# Designing a nanobody against Cytadhesion

The starting design is a nanobody (VHH) with no dependable modelled position on its target, Cytadhesion from Operophtera brumata. All structures and outcomes here are predictions, untested by experiment.

Target: MTSKIELVPKEIVALIPQFKGDKRLYHQDLYQRKCDYVIERYGNPGREEQNLYVFNVLTSKLTENAAALLSEREDVVTWSALKELLIQHFGDPRRSALTLS

Starting design: QVQLVESGGGLVQPGGSLRLSCAASGITLSYGLMGWYRQAPGKQRELVARSVVEDDAVYADSVKGRFTISRDNDKSTVYLQMNSLKPEDTAVYYCNINYFSREDGTMRFSWGQGTQVTVSS

Modelled complex:
Amino acid sequence: MTSKIELVPKEIVALIPQFKGDKRLYHQDLYQRKCDYVIERYGNPGREEQNLYVFNVLTSKLTENAAALLSEREDVVTWSALKELLIQHFGDPRRSALTLS
Amino acid sequence: QVQLVESGGGLVQPGGSLRLSCAASGITLSYGLMGWYRQAPGKQRELVARSVVEDDAVYADSVKGRFTISRDNDKSTVYLQMNSLKPEDTAVYYCNINYFSREDGTMRFSWGQGTQVTVSS
């Protein structure tokens, strides 16, 4: 039986790290990279309910200062808006260090 | 519109257990973000547990391994199983649900009125 919502498998959700809103750009960059992946794989621009569900999956990993920040912005309901909000308040993460074999 | 009713709080001895329930009316829980928060006197409200799907929850470090959030979508109810309770867990516990309202296209937040948990010998 086909649901209209495609669930993100729990092992994929577990790969998204928690982000508490410290100013260390490494932690923010990691969170954003995993969220980009999940949105690319499980988001669907034409399916609002699917996109809200995936957004809730991403925001479920926010804690402490990051959770508090989002709680003040009820207008932020997409990943792109959340990413901009995080950059605005916690800094623009640098590119990850290049992976050297 | 959406009403949340917590229950299950009370007085318990250290090491004891309680199970909090949060009954939601007016929404379907399947894709909502649900959480438990607590606030002790003189302290800020803090996140205790939050989940969007069963078995994939985020917990405060102070409760990991002792508390478990769960949900029963058929009953529109969220639970918090609290084991190995400590005096430090004494607080008013609130449930919270974030959901998307298709009628007006906004994210909505709903909070319960809270249930007291007191851990004392």

Numbering is sequential along each chain, not by an antibody scheme. Each round makes substitutions in the binder and is compared with the current lead, initially the starting design.

## Round 1

Q: What does V52Y/F109V do, in CDR2 and CDR3, where neither original residue has known contacts?

A: Computed binding goes down. The binder still cannot be placed reliably, so contacts offer no explanation.

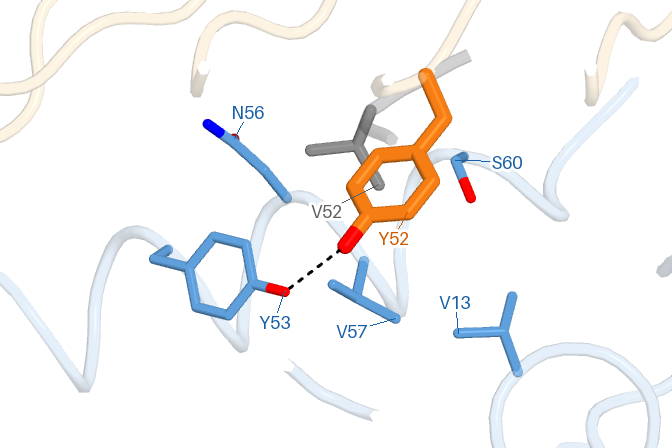
V52Y near target Y53, N56 and V57, with the old side chain gray, the new one orange and target residues blue. Throughout, dashed lines are the polar contacts of just the one model drawn; the text goes by what most predictions agree on, which may be fewer bonds.

## Round 2

Q: Y31 in CDR1 and R102 in CDR3 also lack known partners. How does Y31P/R102K fare?

A: Predicted binding is about the same. The placement remains uncertain, and the starting design stays.

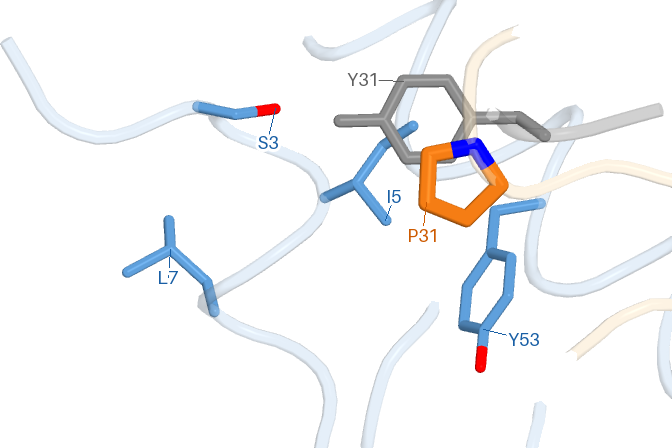
Y31P near target I5, L7 and Y53.

## Round 3

Q: F100 in CDR3 has no established contacts. What follows from F100L?

A: The predicted effect is positive, making this the current lead. A credible pose appears, with L100 against target E48 and E49. The smaller leucine may fit better along the glutamates' carbon stems.

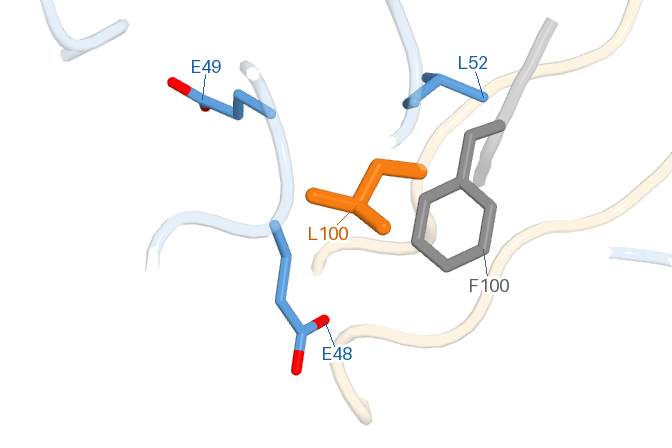
F100L near target E48, E49 and L52.

## Round 4

Q: Binder V52 rests on target Y53, N56 and V57, and CDR3's M107 on target L52, F55 and V77. What about V52S/M107F?

A: The pair is predicted to impair binding, and the pose becomes unreliable. Serine may offer too little nonpolar surface, or phenylalanine too much bulk.

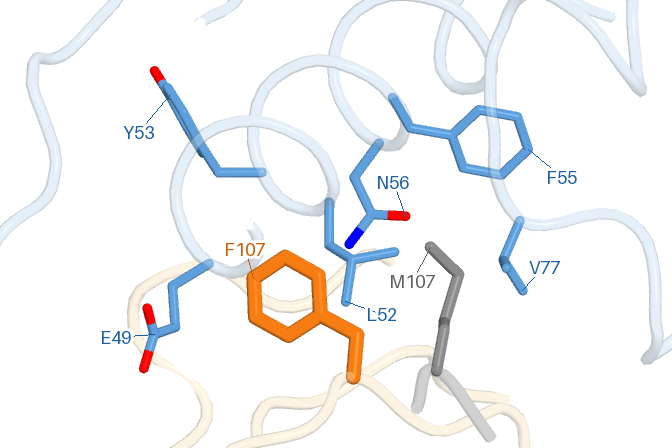
M107F near target L52, F55 and V77.

## Round 5

Q: In CDR3, Y99 grazes target L52, while L100 meets target E48 and E49. What does Y99W/L100R do?

A: Computed binding goes down, and no trustworthy pose remains. Nearby acids evidently do not guarantee a benefit from arginine, though the tryptophan could be responsible.

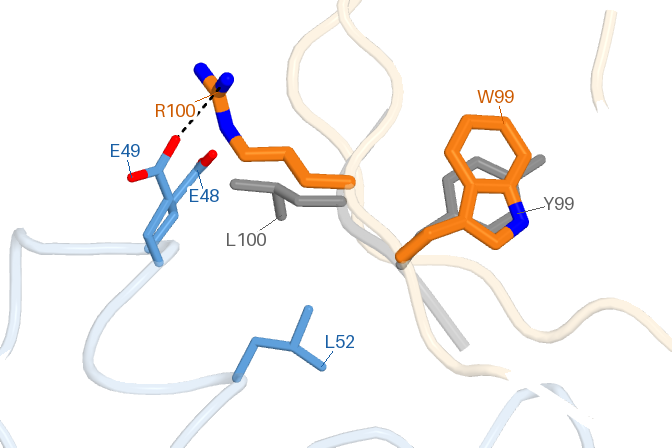
Y99W/L100R near target E48, E49 and L52.

## Round 6

Q: M107 lies against target L52, F55 and V77. How does M107I compare?

A: It is predicted to improve binding and joins the current lead. I107 keeps target L52 and V77 but not F55. Contacts alone do not explain the gain; a less flexible side chain may suit this hydrophobic patch.

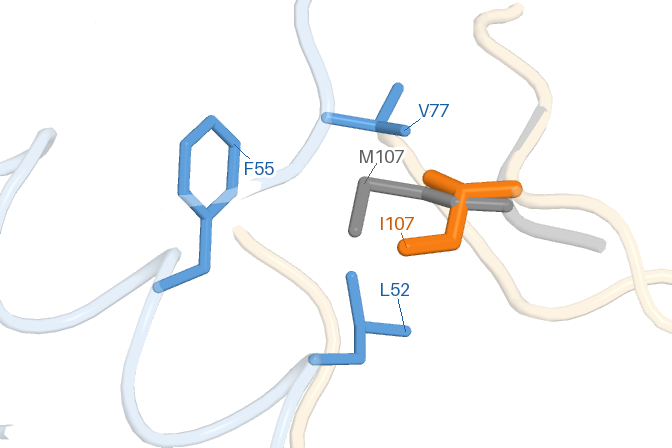
M107I near target L52, F55 and V77.

## Round 7

Q: Y99 brushes target L52, and I107 sits on target L52 and V77. What happens with Y99F/I107L?

A: The predicted effect is strongly negative, and the binder loses its defined placement. Both changes are conservative, so branching at 107 or the hydroxyl at 99 may matter.

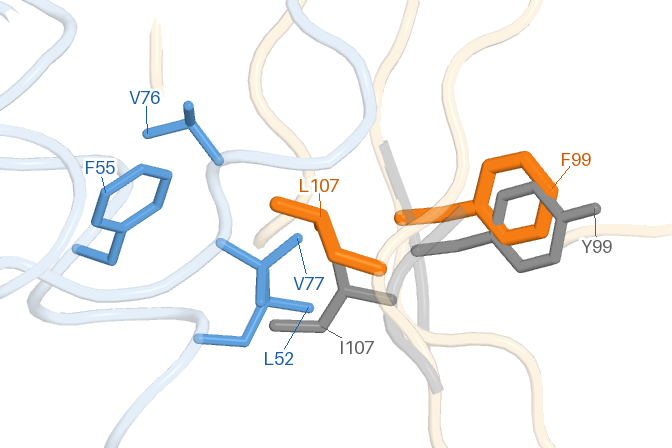
Y99F/I107L near target L52, F55 and V77.

## Round 8

Q: S30 in CDR1 makes no lasting target contact. What does S30R change?

A: Computed binding holds roughly level, and the current lead stays. The arginine finds no steady partner either.

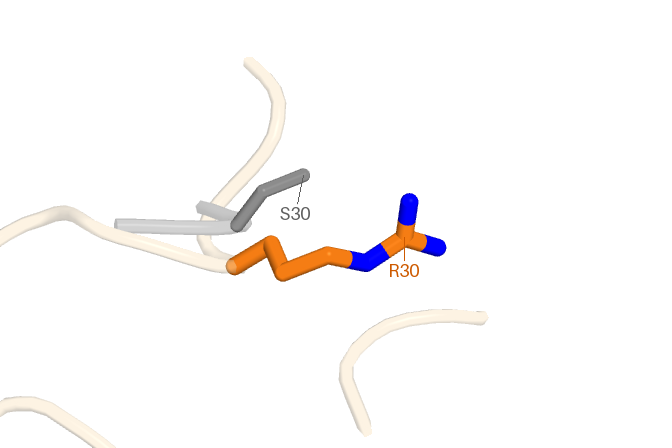
S30R, with no target residue close enough to draw.

## Round 9

Q: G32 in CDR1 skims target N56, and F109 leans on target E74 and V77. How does G32D/F109R fare?

A: Computed binding goes up, and both are carried forward. R109 rests on target L70 and hydrogen-bonds to the backbone of target L70, R73 and V76, while D32 only brushes target L52 and N56. Binder I107 gains target F55, and binder V52 loses target V57. Arginine's ability to bond with backbone carbonyls is a plausible cause, though neither substitution is isolated.

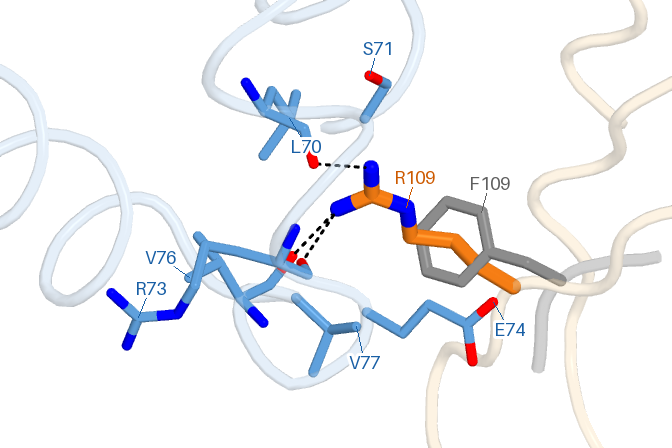
F109R near target L70, R73, E74 and V76.

## Round 10

Q: Y99 lightly touches target L52, as CDR3's G105 does target E48. What comes of Y99W/G105E?

A: The predicted effect is negative. Both contacts stay marginal and explain little. E105 may be repelled by target E48, but Y99W also appears in round 5's decline.

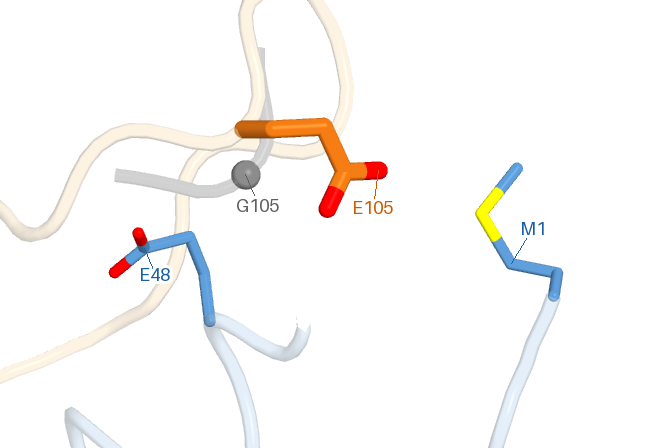
G105E near target M1 and E48.

## Round 11

Q: Binder V52 contacts target Y53 and N56, and CDR3's N98 hydrogen-bonds to target N56. What does V52L/N98H do?

A: The pair is predicted to improve binding and enters the current lead. Binder L52 adds target V57. H98 keeps the bond to target N56 and both bonds to and rests on target T59, which binder L33 now meets too. The larger side chains probably fill the interface more fully.

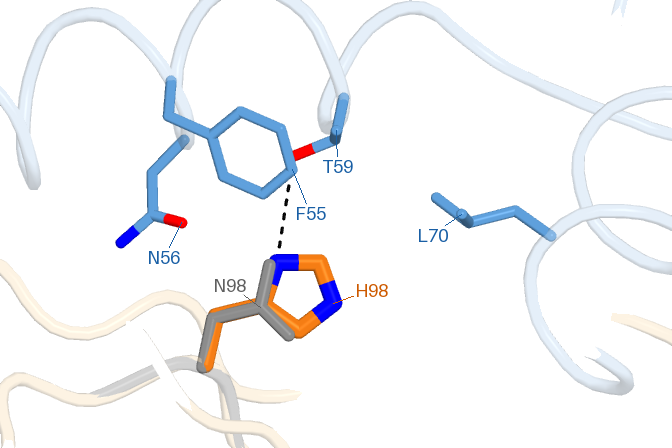
N98H near target F55, N56 and T59.

## Round 12

Q: Y31 lies on target I5 and Y53, and its backbone hydrogen-bonds to target N56. How does Y31L compare?

A: Computed binding goes down. Leucine keeps those contacts, but binder H98 no longer rests on target T59, nor binder W111 on target E74. The aromatic ring may help seat the whole binder.

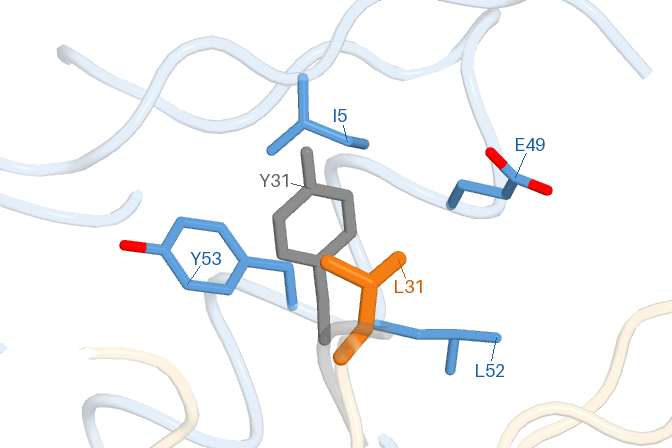
Y31L near target I5 and Y53.

## Round 13

Q: E54 in CDR2 forms a salt bridge with target K10, and Y99 grazes target L52. What about E54G/Y99H?

A: Predicted binding barely moves, so the current lead stays. The bridge disappears, and H99 remains peripheral. Binder L100 gains target L52, while binder L47, H98 and W111 lose packing with target T63, T59 and E74, respectively. The bridge may be dispensable.

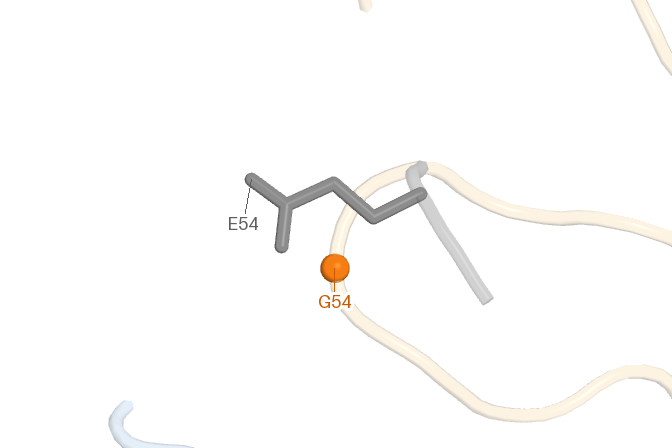
E54G, with the old binder overlaid on the new pose and no target residue close enough to draw.

## Round 14

Q: Binder L52 covers target Y53, N56 and V57, and E54 pairs with target K10. What follows from L52V/E54G?

A: Computed binding goes down sharply. V52 merely skims target N56 and S60, and G54 hardly reaches target K10. Binder H98 and W111 again lose packing. Since round 13 tolerates E54G, the shorter side chain at 52 is the likelier cause.

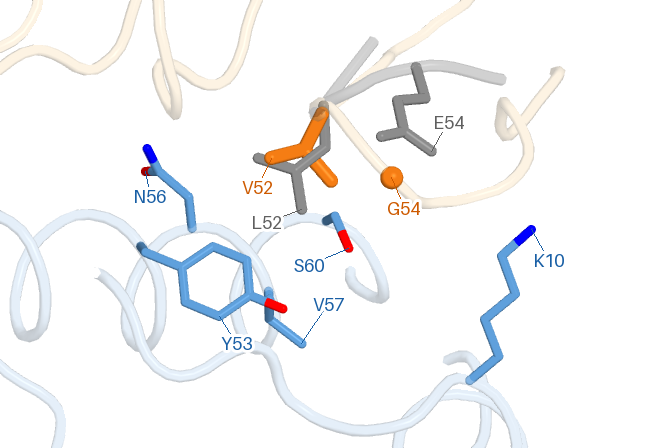
L52V/E54G near target K10, Y53, N56 and V57.

## Round 15

Q: E54 pairs with target K10, while H98 bonds to target N56 and T59. How does E54G/H98N fare?

A: The predicted effect is negative. N98 holds only target N56, and G54 just brushes target K10. Binder Y31 gains target L7, but binder I107 loses target F55. Losing the histidine's hold on target T59 probably matters, although E54G may contribute.

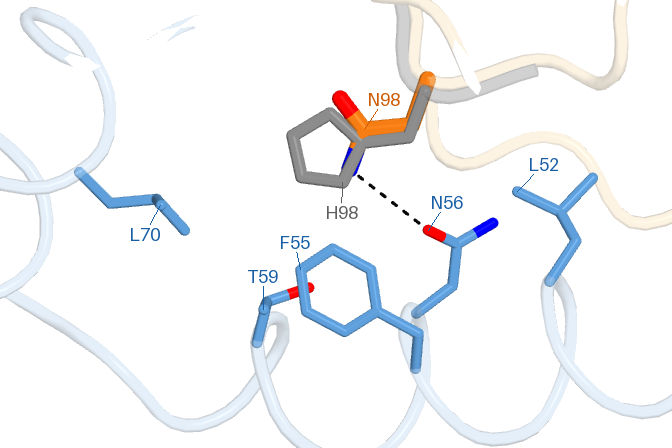
H98N near target F55, N56 and T59.

## Round 16

Q: S30 has no steady partner, and E54 bridges to target K10. What does S30R/E54G do?

A: Computed binding is essentially unchanged, and neither is kept. R30 forms a salt bridge with target E49, G54 barely reaches target K10, and binder W111 loses packing with target E74. One bridge may offset the other, or both may count for little.

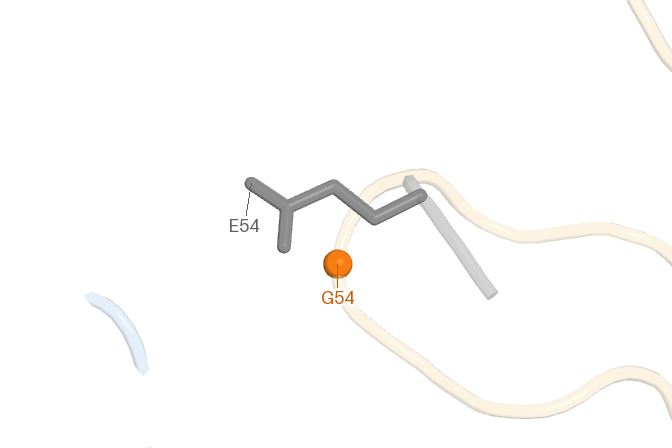
E54G, with the old binder overlaid on the new pose and no target residue near enough to show.

## The final design

The best design is round 11's, carrying G32D/V52L/N98H/F100L/M107I/F109R. Its predicted binding is far better than the start's, with moderate confidence in the interface.

Final design: QVQLVESGGGLVQPGGSLRLSCAASGITLSYDLMGWYRQAPGKQRELVARSLVEDDAVYADSVKGRFTISRDNDKSTVYLQMNSLKPEDTAVYYCNIHYLSREDGTIRRSWGQGTQVTVSS

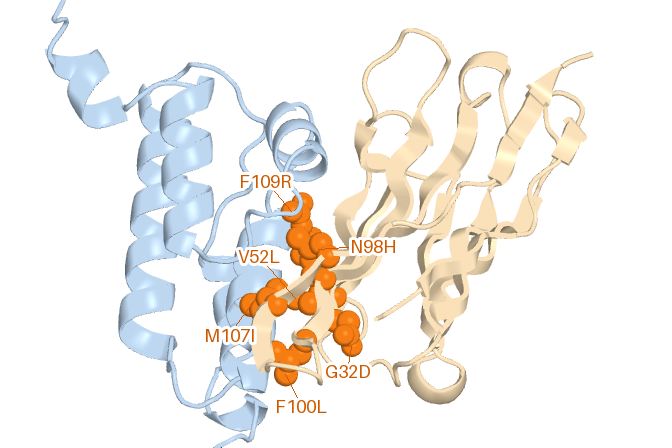
The final complex, with the target pale blue, the binder pale orange and side chains that differ from the start as orange spheres.

## What this target wants

The predictions favor aliphatic side chains of particular shapes: leucine at binder position 100 against target E48 and E49, isoleucine at 107 on target L52, F55 and V77, and leucine at 52 across target Y53, N56 and V57. Tyrosine is preferred to leucine at binder position 31, beside target I5 and Y53.

They also favor polar groups that both pack and hydrogen-bond: binder H98 at target N56 and T59, and binder R109, which in the final model bonds to the backbone of target L70, R73 and E74. Evidence for positions 52, 98 and 109 comes only from paired substitutions.

Unchanged binder residues complete the modelled interface. L33 and R50 meet target T59 and S60, while framework Y37, Q44, L47 and W111 lie along the stretch from target T63 to E74.

The predictions argue against shrinking binder positions 52 or 98 and, less conclusively, against F or L at 107, W at 99, R at 100 and E at 105. Salt bridges from binder positions 30 and 54 show no clear predicted benefit.